Scientist: The target is an HMA domain-containing protein from Actinomycetes, possibly a single domain of it: MGQIVTVQVEGMDCAACGRRLQKVLGRLDGVGAVEADHATGAVRVRFDAGRVDAEALAQLAAEWVEQAGFTVTGTDIGGKEVRS

The starting binder is a nanobody, numbered sequentially along its chain: QVQLVESGGGLVQPGGSLRLSCAASGSISDINGVGWYRQAPGKQRELVAHIVDDDLSIYADSVKGRFTISRDNAKNTVYLQMNSLKPEDTAVYYCNERGWVDDGGILYVDEGFDSWGQGTQVTVSS

The predicted pose of the binder on its target:
């Protein structure tokens, strides 16, 4: 059963930027799919929670987004989104 | 079936340099999906570097500033230039190919060809 980490990204202003981040994060261990929504800034990483720890994945995903030249403004681990 | 062949390993002194090569043999591979990994004795295999879109390189913190990943599309080869080598860089180095499938704007990892070579030994010893 897949789980999702959502990385909120600033500076992802176009489809090409989103595609680049998809390729970057698709290299993370345990990841099966990546969706990037440049309209909202959300990058959703689907992964196998039986293979990798969700918190470790979120941390590494944020680090790689920063290396790619974008800014991370938040992360959320599947269904645990902060309510407001 | 894609075969990946690593080469360029060896024994060097601390501060030395090596250049590793990852050549695809057989069918054409998507070298945008190639990364370098290493595994030291008793440790888990870790990602060292990978390259995206010919111009974006991602590195582990432990090698940033010392290692450079690059590619030569004409030769279907990815390189890892390793400078300022340290004893802690001692490991077997592997390249691994990962493909992608785009479906509806979502990029799916194509696990069908998770190809690993035999690796190339890098030993950094004074």
């Amino acid at each position: 059963m897949g789980q999702i980490v959502t990385v909120q990204v600033e500076g992802m202003d176009c489809a090409a930027c989103g595609r680049r981040l998809q390729k970057v994060l698709g290299r993370l261990d345990g990841v099966g799919a990546v969706e990037a929504d440049h309209a909202t800034g959300a990058v959703r990483v689907r992964f196998d929670a039986g293979r990798v720890d969700a918190e470790a994945l979120a941390q590494l995903a944020a680090e790689w987004v920063e290396q790619a030249g974008f800014t991370v403004t938040g992360t959320d681990i599947g269904g645990k989104e902060v309510r407001s | 079936q894609v075969q990946l062949v690593e080469s360029g390993g060896g024994l060097v002194q601390p501060g030395g340099s090596l250049r590793l090569s990852c050549a695809a043999s057989g069918s054409i591979s998507d070298i945008n999906g190639v990364g370098w990994y290493r595994q030291a004795p008793g440790k888990q295999r870790e990602l060292v570097a990978h390259i995206v879109d010919d111009d974006l390189s991602i590195y582990a913190d432990s090698v940033k500033g010392r290692f450079t990943i690059s590619r030569d599309n004409a030769k279907n080869t990815v390189y890892l230039q390793m400078n300022s080598l340290k004893p802690e860089d001692t490991a077997v180095y592997y390249c691994n190919e990962r493909g992608w499938v785009d479906d509806g704007g979502i990029l799916y990892v194509d696990e069908g060809f998770d190809s690993w070579g035999q690796g190339t030994q890098v030993t950094v010893s004074s």

Colleague: The structures are computed, so every effect on binding is a prediction rather than a measurement.

Scientist: What does the binder edit Y108M do to target engagement in the first round?

Colleague: Probably nothing, by prediction. Tyr108 in CDR3 rests against target Ala33, and methionine keeps that contact, which suggests an aromatic ring is not essential here. The starting design remains the template.

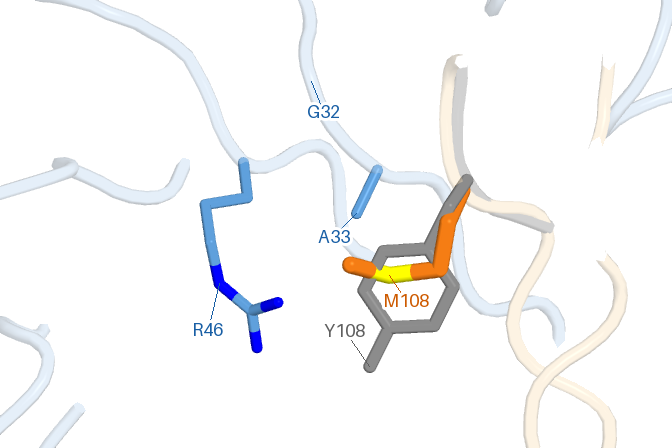
Y108M is shown near target Gly32, Ala33 and Arg46, with the old side chain gray, the new one orange and target residues blue. Throughout, dashed lines are the polar contacts of just the one model drawn; the discussion ignores those that don't recur across predictions.

Scientist: How does the V34M variant compare with the template in affinity?

Colleague: It is predicted to outperform the template, and takes its place. Binder residue 34, in CDR1, only grazes target Arg27 as either valine or methionine. Elsewhere, binder His50 loses contact with target Trp64, and binder Glu111 approaches the like-charged target Asp29. None of this explains the gain.

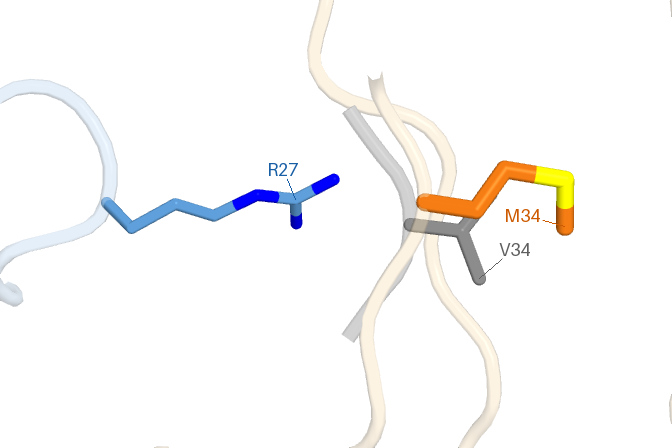
V34M is shown with target Arg27.

Scientist: Is binding lower or higher after G105H?

Colleague: Lower, in the model. The CDR3 backbone here still hydrogen-bonds to target Gln22, and histidine adds packing and a hydrogen bond with target Glu35. However, binder Tyr37 loses its hydrogen bond to target Arg27, and binder Val109 leaves target Gly26. Replacing glycine may shift the loop at a cost that outweighs the local gain.

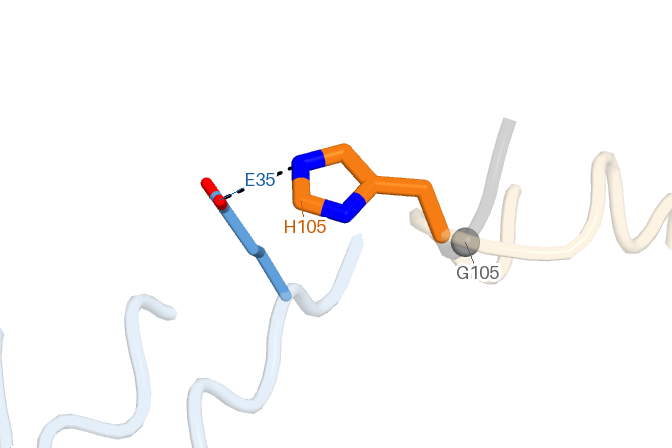
G105H is shown with target Glu35.

Scientist: Does L107F favor or disfavor binding?

Colleague: It is expected to disfavor binding. Leu107 in CDR3 lies against target Gln22 and Lys23. Phenylalanine keeps the backbone hydrogen bond to target Val34 but trades Lys23 for target Arg19, against which binder Asp102 no longer packs. The same contacts of binder Tyr37 and Val109 disappear again, so the ring may fit this spot poorly.

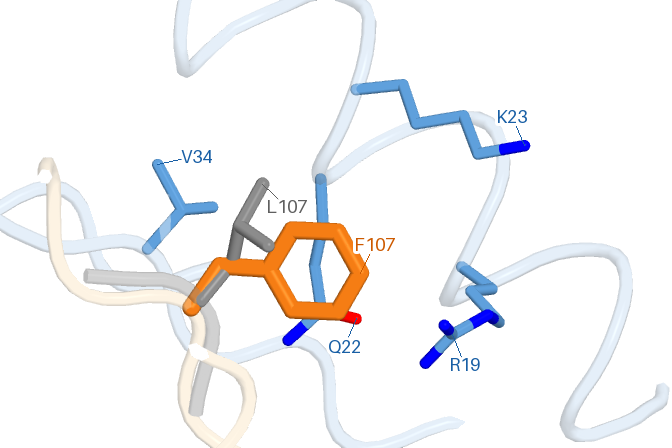
L107F is shown among target Arg19, Gln22, Lys23 and Val34.

Scientist: Is the Y108I variant a weaker or stronger partner?

Colleague: Weaker, the prediction suggests. Isoleucine only brushes target Gly32 and Ala33, whereas tyrosine and methionine both packed against Ala33. Its shorter, beta-branched side chain may reach that strand less well. Here too, binder Tyr37 lets go of target Arg27 and binder Val109 of target Gly26.

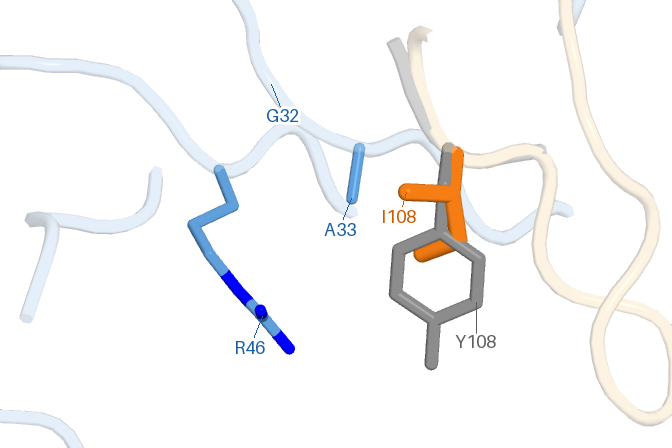
Y108I is shown near target Gly32, Ala33 and Arg46.

Scientist: Is G35D bad news for binding?

Colleague: Yes, it is predicted to be. Gly35 in CDR1 hardly reaches target Arg27, while aspartate packs against it and forms a salt bridge. But binder Tyr37 and Leu47 both lose their contacts with that arginine, and binder Val109 leaves target Gly26. The new charge pair may come at the expense of the arginine's existing partners.

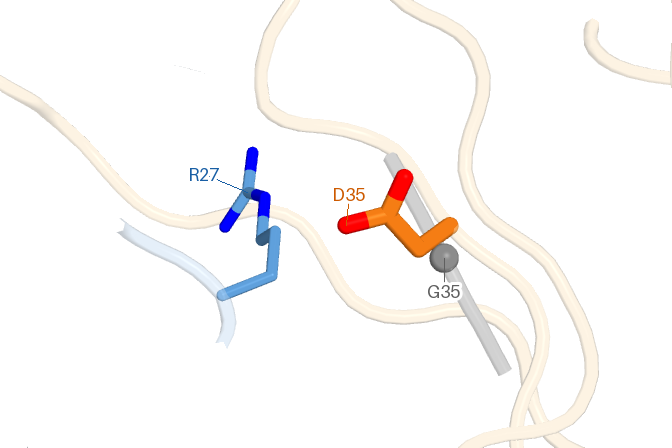
G35D is shown beside target Arg27.

Scientist: Predict the consequence of G33T for target engagement.

Colleague: Stronger engagement is expected, and G33T+V34M becomes the template. Gly33 in CDR1 hydrogen-bonds to target Arg27 through its backbone alone. Threonine keeps that bond, adds another to Arg27 and packs against target Lys23, so a small side chain with both a hydroxyl and a methyl seems to suit this helix. Among other shifts, binder Val52 and Asp53 gain contacts with Lys23, while binder Leu107 loses its own.

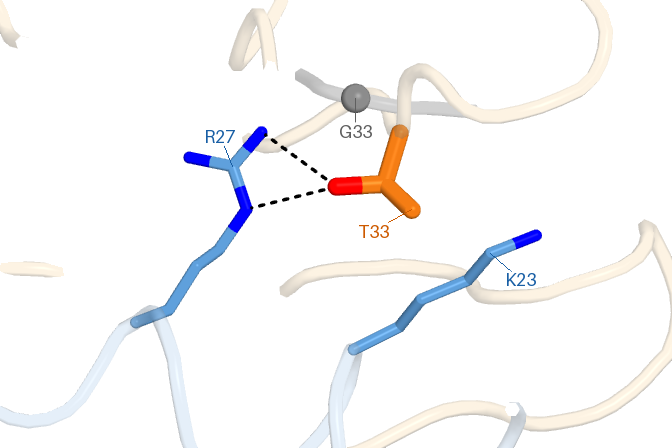
G33T is shown with target Lys23 and Arg27.

Scientist: How does V52L compare with this template in affinity?

Colleague: The predictions match closely, so the template stays. Val52 in CDR2 touches target Lys23 and Val24, and leucine also reaches target Arg20. Binder Asp54 gains a salt bridge to Arg20, but binder Asp53 and Asp55 lose theirs, so gains and losses may cancel.

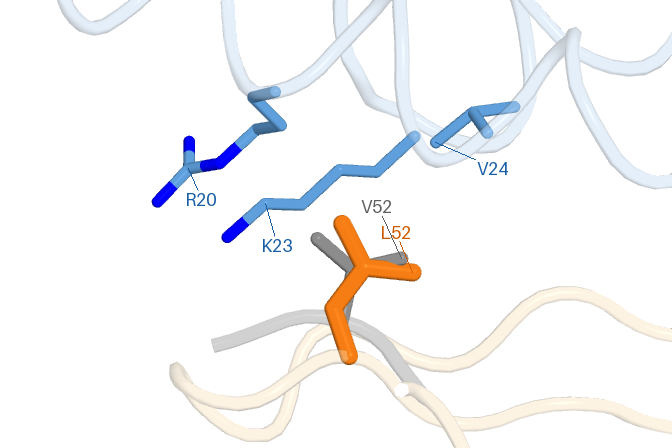
V52L is shown with target Arg20, Lys23 and Val24.

Scientist: Is binding lower or higher after D53Y?

Colleague: Far lower, as computed. Asp53 in CDR2 forms salt bridges with target Arg20 and Lys23. With tyrosine, the binder adopts a different pose, in which the new residue hydrogen-bonds to the backbone of target Gly2 and meets target Ile4, Gly79 and Lys80. The negative charge probably helps anchor the original pose on the basic helix.

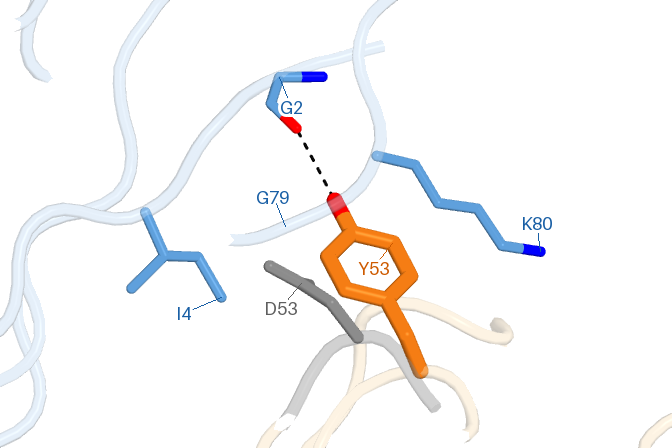
D53Y is shown with target Gly2, Ile4, Gly79 and Lys80, the old binder laid onto the new pose.

Scientist: Comment on whether E97A favors or disfavors binding.

Colleague: It is predicted to do neither, and is not kept. This CDR3 position only skims target Arg27 with either side chain, so the charge seems to contribute little. Other contacts shift without a clear net effect, such as binder Thr33 moving its packing from target Lys23 to Arg27.

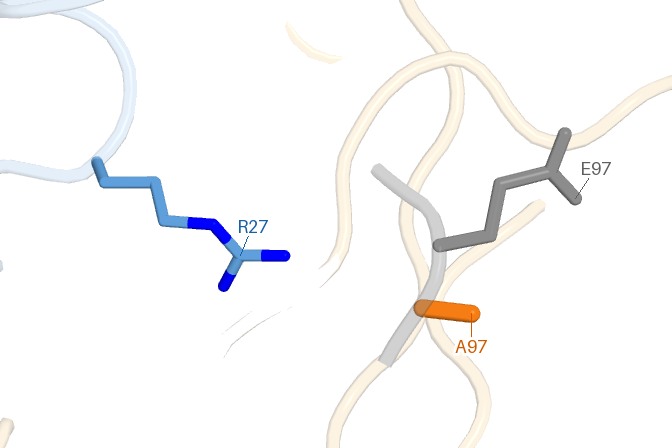
E97A is shown with target Arg27.

Scientist: Is the M34L variant a weaker or stronger partner?

Colleague: Apparently neither in the model, so binder Met34 stays. Leucine has the same marginal contact with target Arg27. Since it matches methionine, which beat valine, a longer hydrophobic side chain may support CDR1 better from within the nanobody, though that is only an inference.

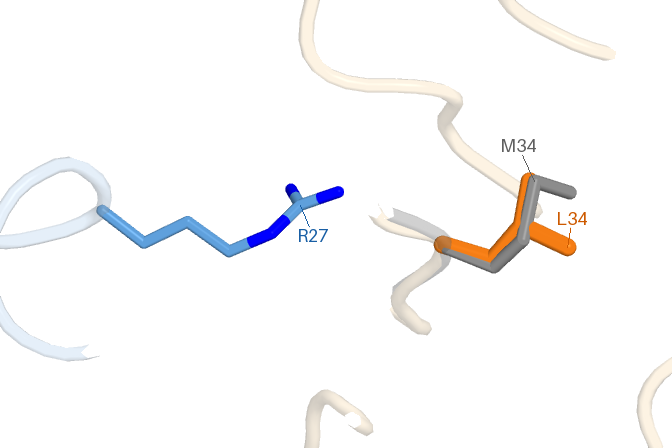
M34L is shown with target Arg27.

Scientist: Is S57Y bad news for binding?

Colleague: No, the prediction is neither good nor bad, and the template is unchanged. Serine and tyrosine at this CDR2 position both make only glancing contact with target Gln67, so the added ring probably points away from the interface.

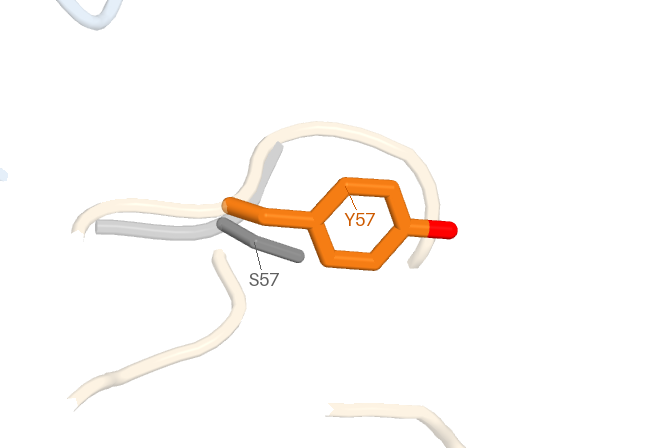
S57Y is shown with no target residue close enough to draw.

Scientist: What is the consequence of I58K for engagement?

Colleague: Weaker engagement is predicted. Ile58 in CDR2 sits against target Val24, Trp64, Gln67 and Ala68, a largely nonpolar helical patch. Lysine keeps Trp64 and hydrogen-bonds to Gln67, but gives up Val24 and Ala68. Binder Leu47 and His50 lose packing too. A polar bond seems a poor exchange for that hydrophobic fit.

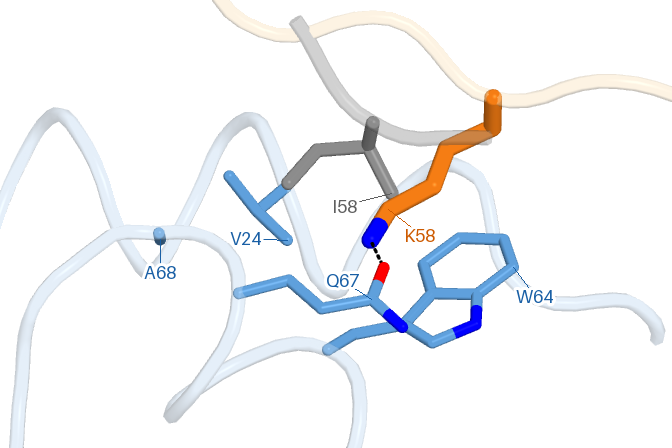
I58K is shown among target Val24, Trp64, Gln67 and Ala68.

Scientist: How does the affinity of Y59L compare with the template's?

Colleague: Its predicted affinity is about equal, so tyrosine stays. This CDR2 residue hydrogen-bonds to target Gln67 through its backbone, which leucine does as well. That probably explains why the swap matters so little.

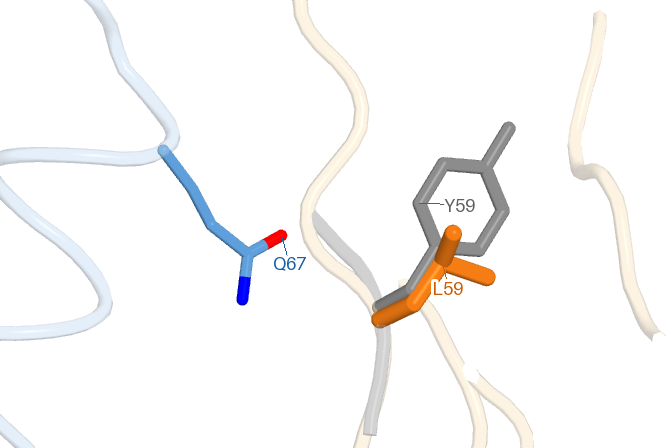
Y59L is shown with target Gln67.

Scientist: Does L56F leave binding lower or higher?

Colleague: Lower, by prediction. Leu56 in CDR2 contacts target Arg20, Val24 and Ala68, while phenylalanine retains only Arg20 and Ala68. The broad, rigid ring may fit less comfortably at the edge of the nonpolar patch.

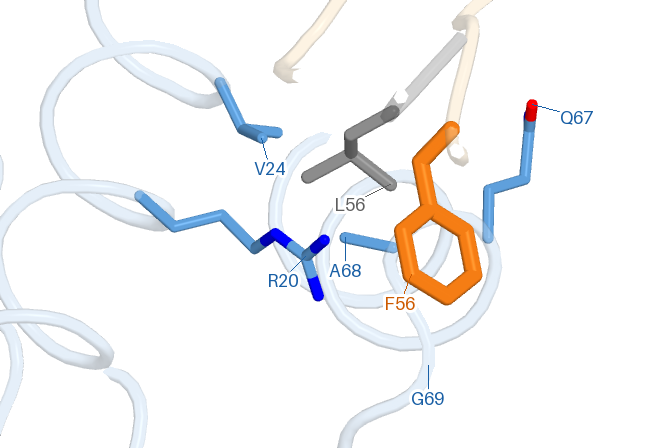
L56F is shown with target Arg20, Val24, Gln67, Ala68 and Gly69.

Scientist: Does L56I favor or disfavor binding?

Colleague: Neither, as modeled, and leucine stays. Isoleucine also keeps target Arg20 and Ala68 and loses Val24, so that loss alone cannot explain the previous round. The bulk or shape of phenylalanine is the likelier cause.

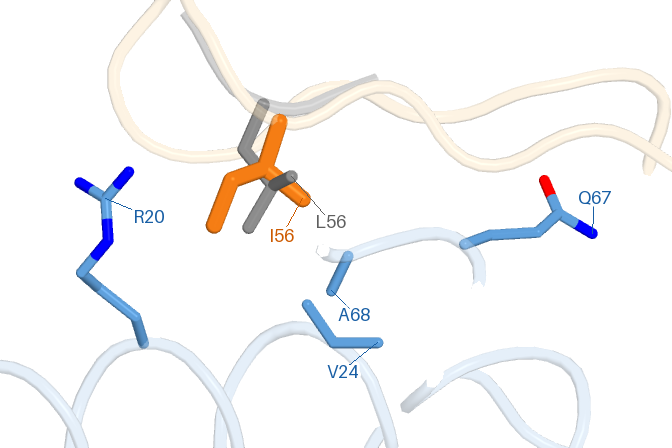
L56I is shown with target Arg20, Val24, Gln67 and Ala68.

Scientist: Does S57D make a weaker or stronger partner?

Colleague: Neither is expected, so it is not carried forward. Aspartate, like serine and tyrosine, scarcely meets target Gln67. This binder position appears to tolerate both charge and bulk without profiting from either.

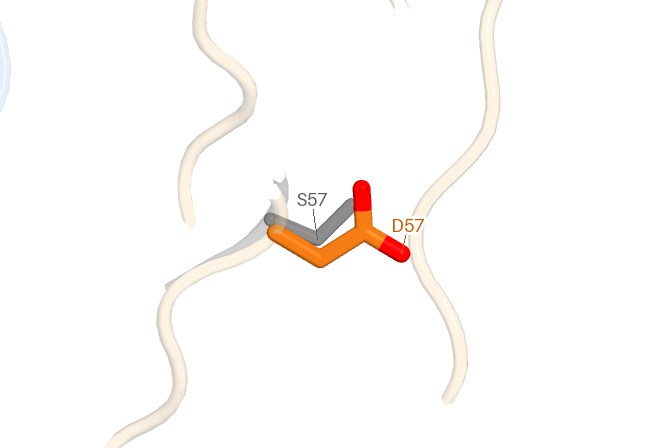
S57D is shown with no target residue near enough to draw.

Scientist: Would I58R be bad news for binding?

Colleague: Yes, according to the prediction. Like lysine, arginine keeps target Trp64 and hydrogen-bonds to target Gln67, but loses isoleucine's packing against Val24 and Ala68 in the same patch. Binder Leu47 and His50 again lose contacts, and binder Tyr59 loses its backbone bond to Gln67. Both rounds suggest that long, positively charged side chains do not suit this site.

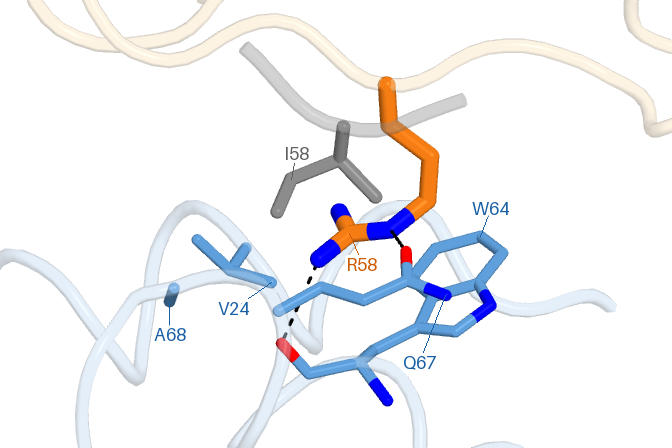
I58R is shown among target Val24, Trp64, Gln67 and Ala68.

Scientist: Predict what W100F does to target engagement.

Colleague: It probably strengthens engagement, going by the model, and joins the template. Both rings at this CDR3 position lie against target Lys23 and Gly26, but with phenylalanine, binder Leu107 regains its packing on Lys23. The smaller ring may let the loop settle more closely on the helix.

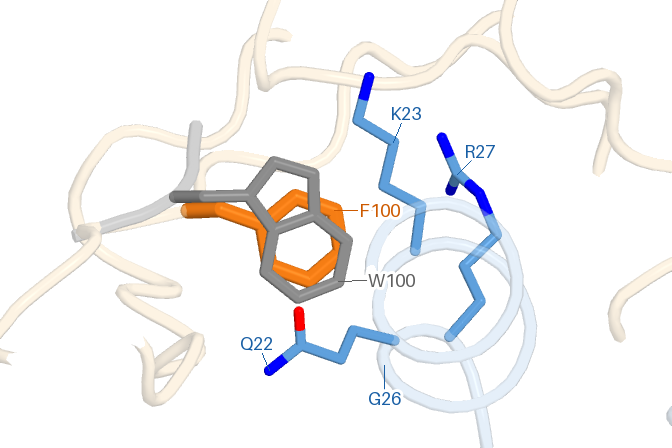
W100F is shown with target Gln22, Lys23, Gly26 and Arg27.

Scientist: Which design is best overall?

Colleague: G33T+V34M+W100F, which is predicted to bind far better than the starting design and has a confidently modeled interface. Its sequence is: QVQLVESGGGLVQPGGSLRLSCAASGSISDINTMGWYRQAPGKQRELVAHIVDDDLSIYADSVKGRFTISRDNAKNTVYLQMNSLKPEDTAVYYCNERGFVDDGGILYVDEGFDSWGQGTQVTVSS

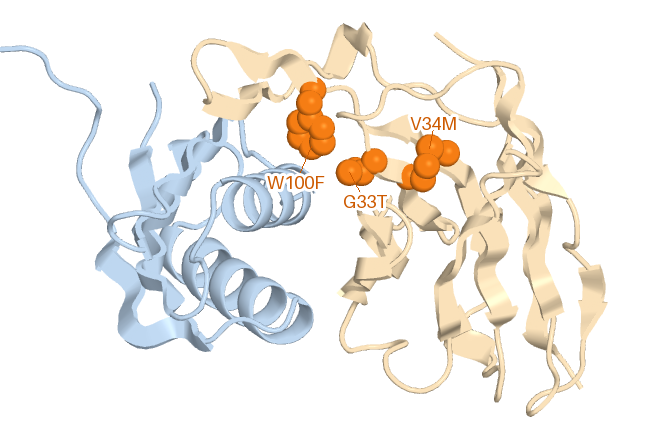
The final complex is shown with the target pale blue, the binder pale orange and the side chains changed by G33T+V34M+W100F as orange spheres.

Scientist: What does this target want from a binder?

Colleague: The predictions favor a close fit around its basic helix. Target Arg27 takes hydrogen bonds from binder Thr33, Tyr37 and Asn96, with binder Leu47 and His50 packed alongside. A small polar side chain is favored at binder position 33, and glycine over aspartate at 35. Negative charge suits binder positions 53, 55 and 102, which between them pair with target Arg19, Arg20 and Lys23, although only 53 was varied.

For the patch around target Val24, Trp64 and Ala68, they favor aliphatic binder residues: isoleucine at 58, and leucine or isoleucine at 56. In CDR3, whose backbone pairs with target Gly32 and Val34, they prefer phenylalanine at 100, glycine at 105, leucine at 107, and tyrosine or methionine at 108. Binder position 34 does well with methionine or leucine, while 52, 57, 59 and 97 tolerate the edits tried.

The predictions argue against trading binder Asp53 for tyrosine, placing a positive charge at 58, phenylalanine at 56 or 107, or isoleucine at 108. They also warn against adding a salt bridge or hydrogen bond that costs the neighboring residues their contacts.